The target is MIF4G domain-containing protein B-like from Clupeocephala, possibly a single domain of it.

Target sequence: MRLHSVQNCSELFEHLTVSFELSNVIVDQSLKDQIFSREAGRICYTIIQAEAKQTNGNVFRRNLLNRLQQKFKAREETRKRSTQEWVCLVSFICNIFDYLKVKNCLLF

Starting nanobody, numbered sequentially along the chain: QVQLVESGGGLVQAGGSLRLSCAASGFTSRIYVMAWYRQAPGKEREWVAAIITSVGETKYADSVKGRFTISRDNAKNTVYLQMNSLKPEDTAVYYCYVLSYGAYWGQGTQVTVSA

The predicted pose of the binder on its target:
């Protein structure tokens, strides 16, 4: 019975928007906060697993990976510009791959 | 104007229980994650537990699974950490953490577990 009463376009749009916003906030904070970046992979893994239980449940994962790819592609500029951001990026990427059960961190 | 106020810390004997609270106020943006971290003397701050508000899931560090429970009161923007079967190695300053339109840390509450 819990149903169709919550299946309108407005509620679906809000859910997708929240997932998109959350991926952006986590990436942004992981690049600023070394304490958070070392543990953010656990949080991302939890969200990916919960999202996968839902219909159309890939918005967070897709945007997270897109943002990580963009940051990884620019990693040499980041290393020259900001040691703190570079350390956070490396920590975040390694932490995510540990929790997503990837055997190795990306080649650096 | 954002405030995180922890409470509920104290001294307890091994095997005992404590309940920590963190009242979050002044947030104008959506809160996405509420979490607890801890820092023992001479050690780095480490994650303990989190609740992800957008998907309603909880996660725990392996060292506290089965003993600690994170929960929240949506009406009060308050997160709790129920700590059972406490051990001396749980002794630490416990920090509330909120992820919103930024990262916010509480000032910490001391938990001391005597043998």
């Amino acid at each position: 019975m819990r149903l169709h009463s919550v299946q309108n376009c407005s509620e679906l749009f809000e859910h997708l928007t929240v997932s998109f916003e959350l991926s952006n906030v986590i990436v942004d904070q992981s690049l600023k906060d070394q304490i958070f970046s070392r543990e953010a992979g656990r949080i991302c893994y939890t969200i990916i697993q919960a999202e996968a239980k839902q219909t159309n449940g890939n918005v967070f994962r897709r945007n997270l990976l897109n943002r990580l790819q963009q940051k990884f592609k620019a990693r040499e500029e980041t290393r020259k510009r900001s040691t703190q951001e570079w350390v956070c990026l490396v920590s975040f990427i390694c932490n995510i791959f540990d929790y997503l059960k990837v055997k190795n961190c990306l080649l650096f | 104007q954002v405030q995180l106020v922890e409470s509920g810390g104290g001294l307890v004997q091994a095997g005992g229980s404590l309940r920590l609270s963190c009242a979050a106020s002044g947030f104008t943006s959506r809160i996405y994650v509420m979490a607890w971290y801890r820092q023992a003397p001479g050690k780095e701050r480490e994650w303990v537990a989190a609740i992800i508000t957008s998907v309603g899931e909880t996660k725990y560090a392996d060292s506290v699974k089965g003993r600690f429970t994170i929960s929240r009161d949506n009406a009060k923007n308050t997160v709790y950490l129920q700590m059972n079967s406490l051990k001396p190695e749980d002794t630490a300053v416990y920090y509330c953490y909120v992820l919103s339109y930024g990262a916010y840390w509480g000032q910490g509450t001391q938990v001391t577990v005597s043998a």

All structures and binding outcomes here were computed rather than measured.

## Mutant 1

Arg30→Lys, Gly56→Ser and Gly102→Asp changed one residue in each CDR of the starting nanobody, which had no reliably modelled binding mode. Computed binding went up, making this the running best. Lys30 lay against target Val18, Asp102 grazed target Gln29, and Ser56 found no lasting partner. These modest contacts did not explain the gain.

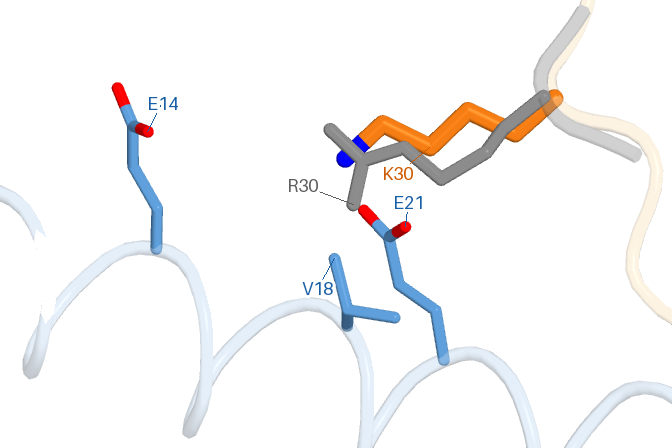
Arg30→Lys with target Glu14, Val18 and Glu21; close-ups show the old side chain gray, the new one orange and target residues blue. Here and below, any dashes link polar atoms that lie close in one sampled model; the text follows the consensus of the predictions, so the two can differ.

## Mutant 2

Tyr32→Phe in CDR1 came with Tyr97→Phe and Leu99→Val in CDR3. On the target, Tyr32 had hydrogen-bonded to Glu21 and packed against Leu22 and Val25, Tyr97 had met Phe36, and Leu99 had touched Val25 and Gln29. The combination was predicted to weaken binding greatly, leaving no credible pose. Losing the hydroxyl that reached Glu21 was one possible cause.

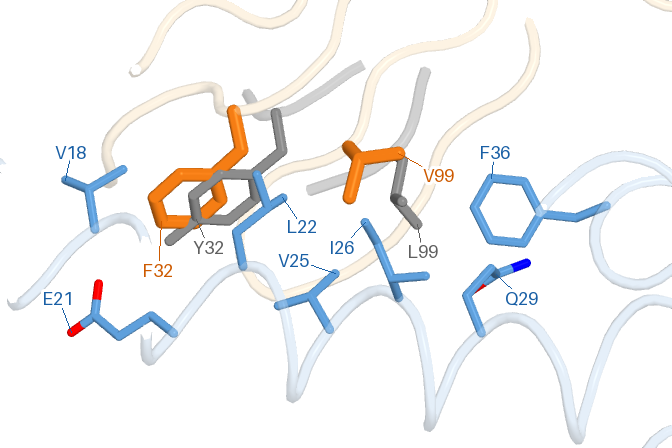
Tyr32→Phe and Leu99→Val with target Glu21, Leu22, Val25, Gln29 and Phe36.

## Mutant 3

Lys59→Ala shortened a CDR2 side chain that had rested on target Arg42 and Thr46. This was computed to be favorable and became the running best. Ala59 only brushed those residues, while nanobody Ala50 gained contact with target Ile43 and Tyr101 lost a backbone hydrogen bond to target Gln29. Removing a positive charge beside the arginine probably helped.

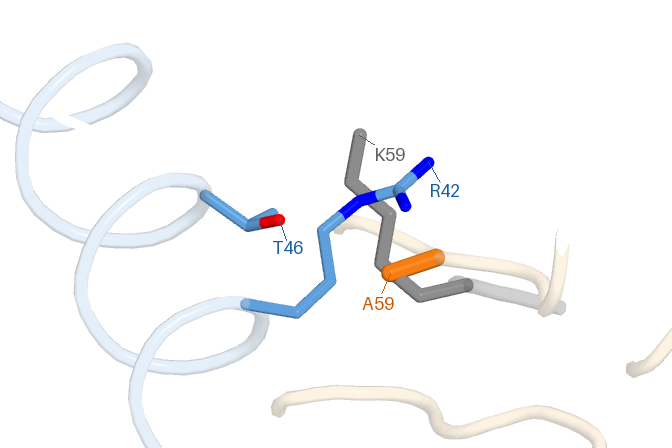
Lys59→Ala with target Arg42 and Thr46.

## Mutant 4

Next came Tyr32→Arg, Tyr97→Phe and Asp102→Glu. The tyrosines had held their earlier contacts, and Asp102 had skimmed target Lys32. Computed binding fell steeply, and the placement became uncertain. Arginine could in principle pair with target Glu21, but might cover the neighboring hydrophobic surface poorly.

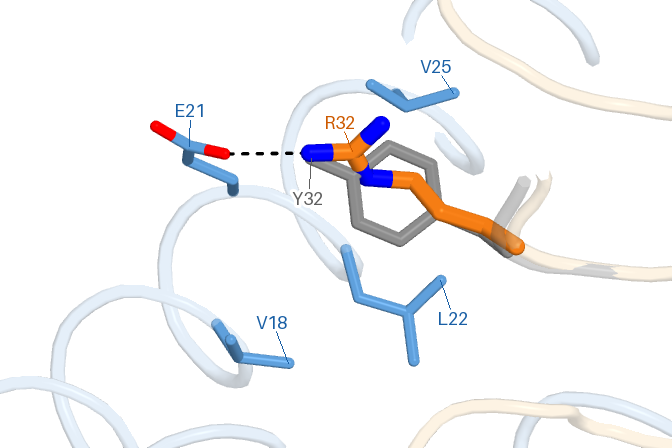
Tyr32→Arg with target Val18, Glu21, Leu22 and Val25.

## Mutant 5

Lys30→Ser and Tyr32→Trp were joined by Ile52→Tyr in CDR2. Lys30 had touched target Val18, Tyr32 the patch around target Glu21, and Ile52 target Ile43, Thr46 and Ile47. The set was computed to be strongly unfavorable, with no dependable pose. Either larger ring may have crowded a snug site.

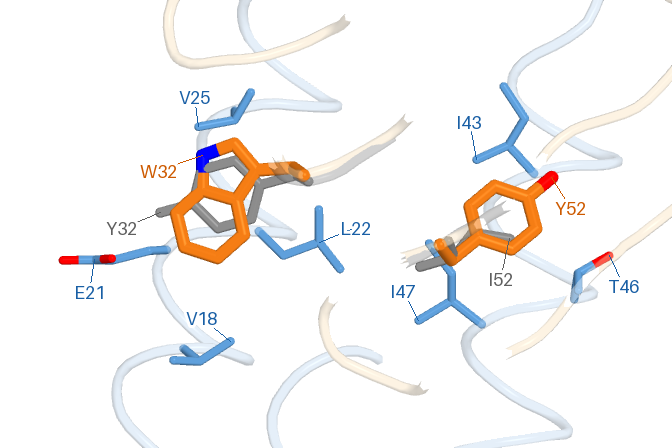
Tyr32→Trp and Ile52→Tyr with target Glu21, Leu22, Val25, Ile43, Thr46 and Ile47.

## Mutant 6

Lys30→Met, Tyr32→Ser and Tyr101→Asp replaced side chains that had leaned on target Val18, Glu21, Leu22 and Val25. Computed binding dropped sharply, and no clear arrangement emerged. Both tyrosines had covered target Val25, which small polar replacements would probably leave exposed.

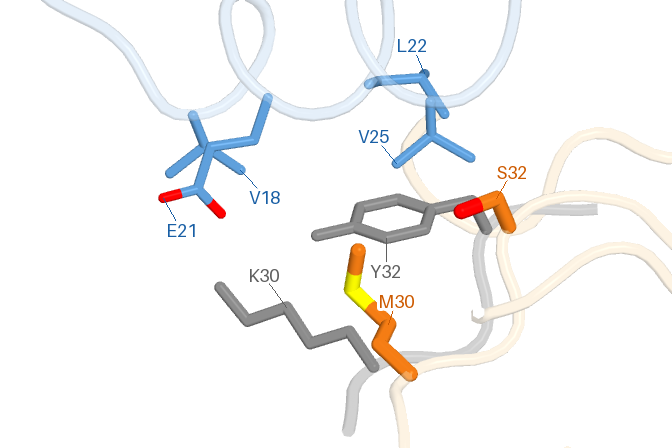
Tyr32→Ser and Lys30→Met with target Val18, Glu21, Leu22 and Val25.

## Mutant 7

Val55→Thr in CDR2 accompanied Tyr97→Val and Ala103→Tyr in CDR3. The old residues had contacted target Ala50, Phe36 and Gln29, respectively. Together the mutations were predicted to weaken binding severely, and the nanobody could not be placed reliably. Lost aromatic packing, added polarity at 55 or bulk at 103 could each have contributed.

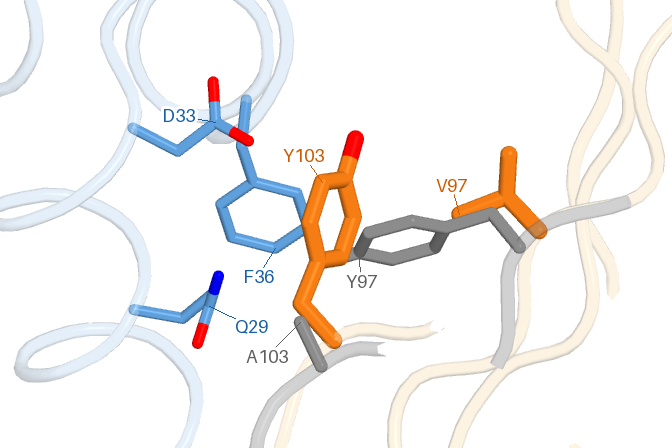
Ala103→Tyr and Tyr97→Val with target Gln29, Asp33 and Phe36.

## Mutant 8

Val33→Ile in CDR1 came with Ser54→Gly and Thr58→Pro in CDR2. Val33 had packed against target Ile43, Ser54 had grazed target Val18 and Leu22, and Thr58 had brushed target Thr46. Computed binding went up, and the mutant became the running best.

Ile33 reached target Ile26 as well as Ile43, while Gly54 lightly touched target His15 and Pro58 stayed near Thr46. Nanobody Lys30 gained a salt bridge to target Glu21, and Trp47 a backbone hydrogen bond to target Glu39. These may have outweighed nanobody Glu46 approaching the like-charged Glu39 and the contacts lost by nanobody Glu57, Tyr60 and Leu99.

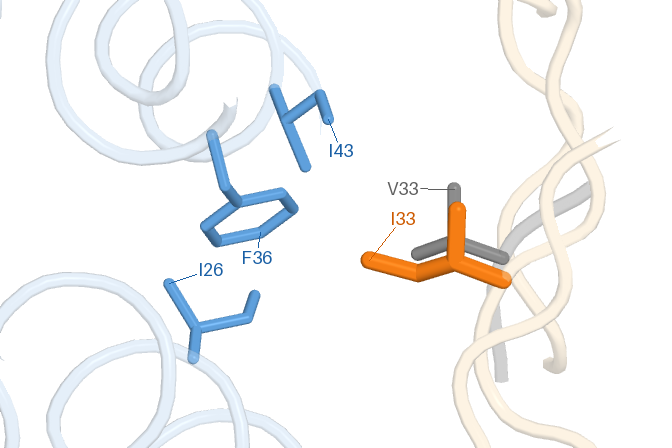
Val33→Ile with target Ile26, Phe36 and Ile43.

## Mutant 9

Tyr32→Ser, Ala59→Val and Tyr97→Pro altered residues that had met the target's Glu21 patch, Thr46 and Phe36, respectively. The result was computed to be highly unfavorable, without a convincing pose. Two contacting rings were gone, and proline may also have distorted the strand entering CDR3.

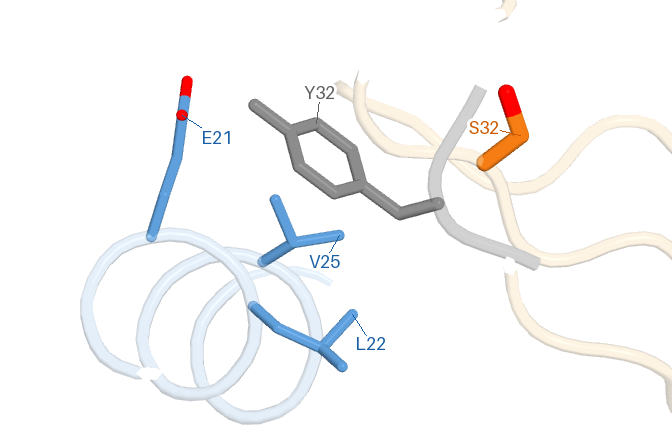
Tyr32→Ser with target Glu21, Leu22 and Val25.

## Mutant 10

Ile33→Gln, Gly54→Asn and Leu99→Ile followed. On the target, Ile33 had packed against Ile26 and Ile43, Gly54 had skimmed His15, and Leu99 had covered Val25 and Gln29. The mutations were predicted to strengthen binding and were carried into the running best.

Asn54 hydrogen-bonded to target Ser19 and to His15, including its backbone, and packed against His15 and Val18. Ile99 spanned target Val25 and Phe36, whereas Gln33 only grazed Phe36 and Ile43. Nanobody Thr53 gained target Val18 and Ala59 left target Thr46; both the repulsion and the backbone bond at target Glu39 disappeared. Asparagine's hydrogen bonds were a plausible source of the gain, though not tested alone.

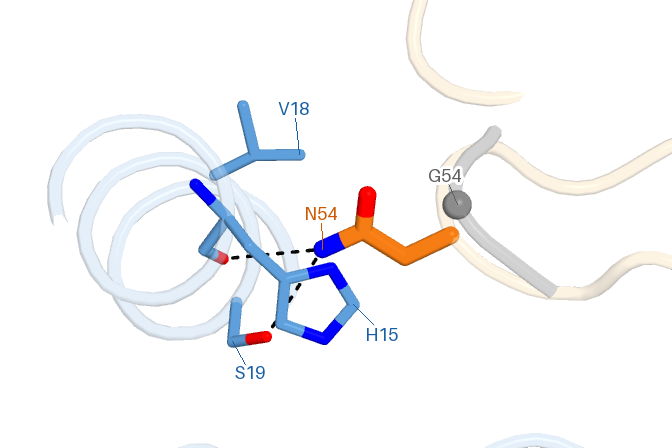
Gly54→Asn with target His15, Val18 and Ser19.

## Mutant 11

Lys30→Arg, Gln33→Val and Asp102→Arg were combined. Lys30 had formed salt bridges with target Glu14 and Glu21, Asp102 had paired with target Lys32, and Gln33 had made only glancing contacts. Computed binding went down substantially.

Arg30 kept Glu21 and touched target Val18 but lost Glu14, Val33 had no stable partner, and Arg102 merely brushed target Gln29. Nanobody Trp47 left target Ile43, while Ala59 regained target Thr46. The lost salt bridges, particularly with the charge reversed near Lys32, seemed the likeliest cause.

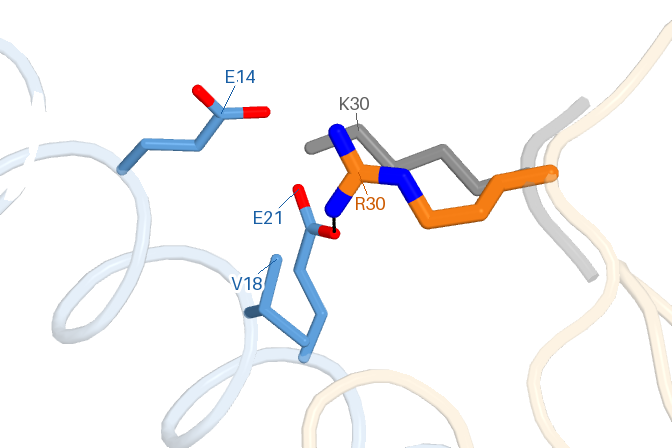
Lys30→Arg with target Glu14, Val18 and Glu21.

## Mutant 12

Tyr32→Gly removed the side chain that had covered target Val18, Glu21, Leu22 and Val25 and hydrogen-bonded to Glu21. This alone was predicted to weaken binding drastically, leaving no trustworthy pose. Tyrosine apparently anchored the interface, consistent with the earlier mutants that replaced it.

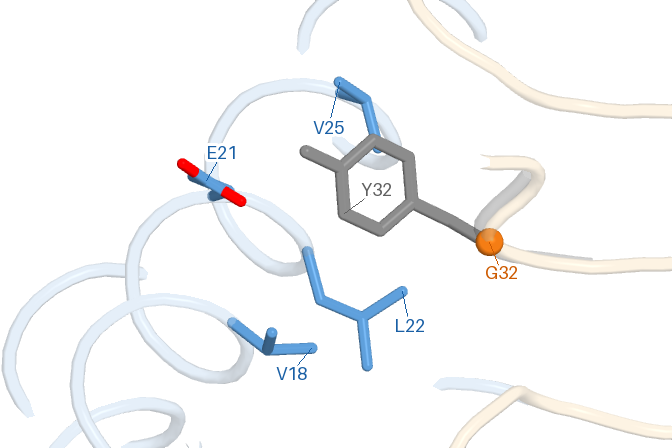
Tyr32→Gly laid onto the earlier design's pose, with target Val18, Glu21, Leu22 and Val25.

## Mutant 13

Lys30→Asn and Tyr32→Trp came with Ser100→Asp in CDR3. Lys30 had bridged target Glu14 and Glu21, Tyr32 had packed alongside, and Ser100 had grazed target Val25. Computed binding plunged, and the pose was unresolved. Asparagine lacked the charge and tryptophan the hydroxyl that had engaged the glutamates, which may explain it.

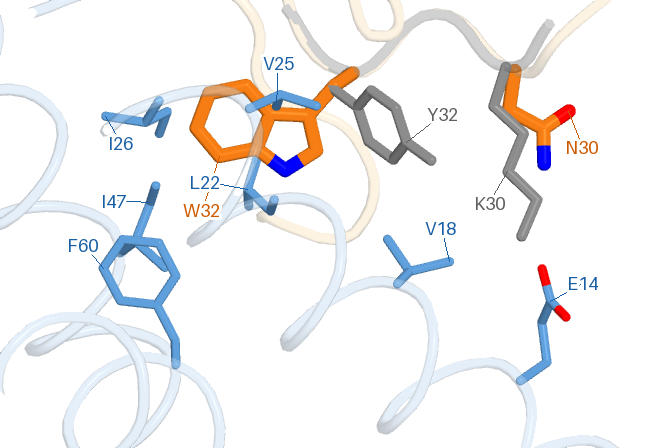
Tyr32→Trp and Lys30→Asn laid onto the earlier design's pose, with target Glu14, Val18, Leu22, Val25 and Ile26.

## Mutant 14

Val55→Lys changed a CDR2 residue that had nestled against target Ile47 and Ala50. It was computed to be very unfavorable, and no reliable complex formed. That nonpolar surface probably suited valine better than a long, charged side chain.

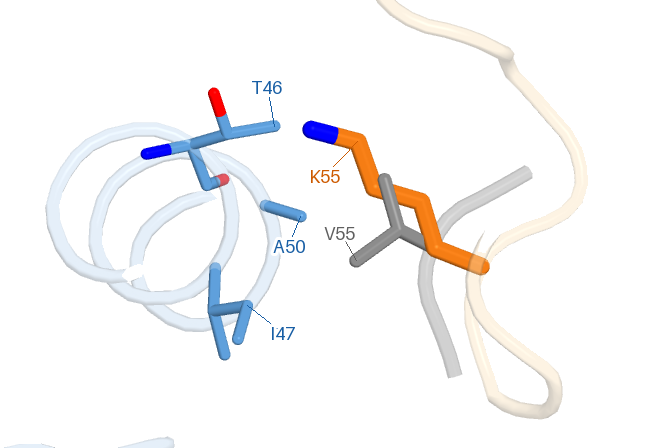
Val55→Lys laid onto the earlier design's pose, with target Thr46, Ile47 and Ala50.

## Mutant 15

Thr53→Ile, Tyr97→Phe and Ala103→Asp replaced residues contacting target Val18, Phe36 and Gln29, respectively. Computed binding went far down, with no well-defined placement. Asp103 may have been repelled by target Asp33, although every mutant lacking Tyr97 had fared similarly.

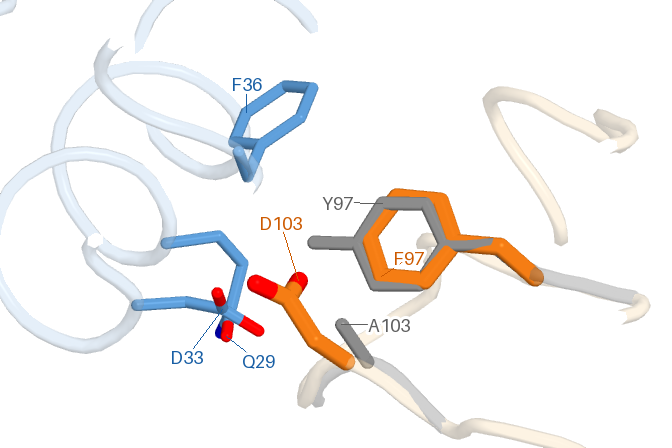
Tyr97→Phe and Ala103→Asp laid onto the earlier design's pose, with target Gln29, Asp33 and Phe36.

## Mutant 16

Tyr101→His swapped a CDR3 ring that had only skimmed target Val25 and Gln29. Computed binding was essentially unchanged, and the running best stood. His101 still brushed Gln29, suggesting a peripheral position.

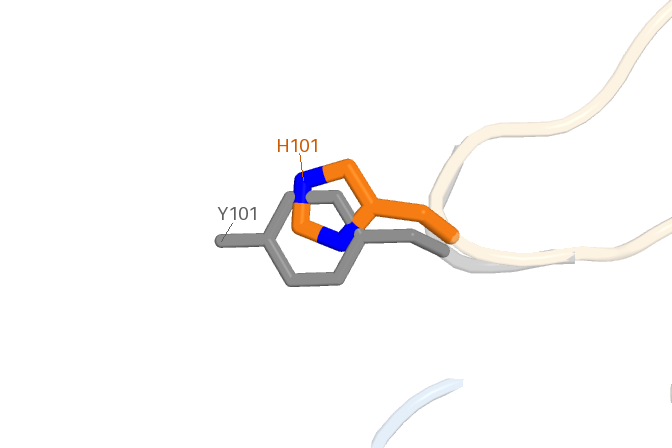
Tyr101→His, with no target residue close enough to be drawn.

## What the predictions favor

Mutant 10 was the best overall, with a confidently modelled interface and far better computed binding than the start. It carried Arg30→Lys, Val33→Gln, Ser54→Asn, Gly56→Ser, Thr58→Pro, Lys59→Ala, Leu99→Ile and Gly102→Asp.

Final sequence: QVQLVESGGGLVQAGGSLRLSCAASGFTSKIYQMAWYRQAPGKEREWVAAIITNVSEPAYADSVKGRFTISRDNAKNTVYLQMNSLKPEDTAVYYCYVISYDAYWGQGTQVTVSA

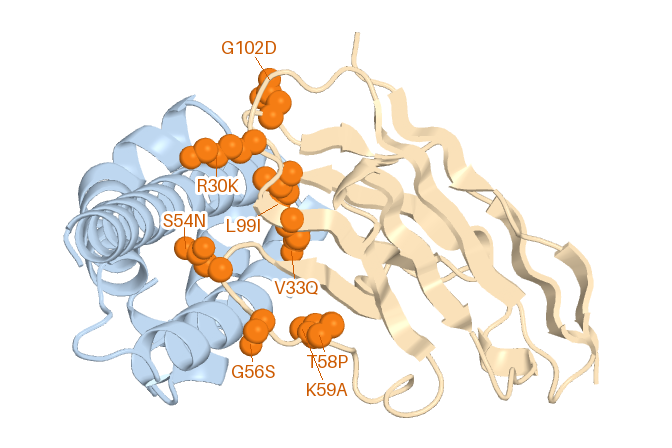
The final complex, target pale blue and nanobody pale orange, with side chains differing from the start as orange spheres.

The predictions favored hydrophobic cover for the target's helices, flanked by matched polar groups. Single mutations gave the firmest evidence: nanobody Tyr32 over target Leu22 and Val25, bonding to Glu21; nonpolar Val55 against target Ile47 and Ala50; and alanine rather than lysine at 59, near target Arg42.

Support was less direct for hydrophobic Ile52 against target Leu22, Ile43 and Ile47, and Tyr97 and Ile99 against target Phe36. The same held for positive Lys30 by target Glu14 and Glu21, hydrogen-bonding Asn54 by target His15 and Ser19, and negative Asp102 opposite target Lys32. The unmutated framework contributed too: Tyr37, Arg45 and Trp105 surrounded target Ile35, Trp47 lay on target Ile43, and Glu44 paired with target Arg38.

The predictions argued against replacing nanobody Tyr32 or putting charge at 55 and, more tentatively, against replacing Tyr97, enlarging 52 or 103, or making 102 positive.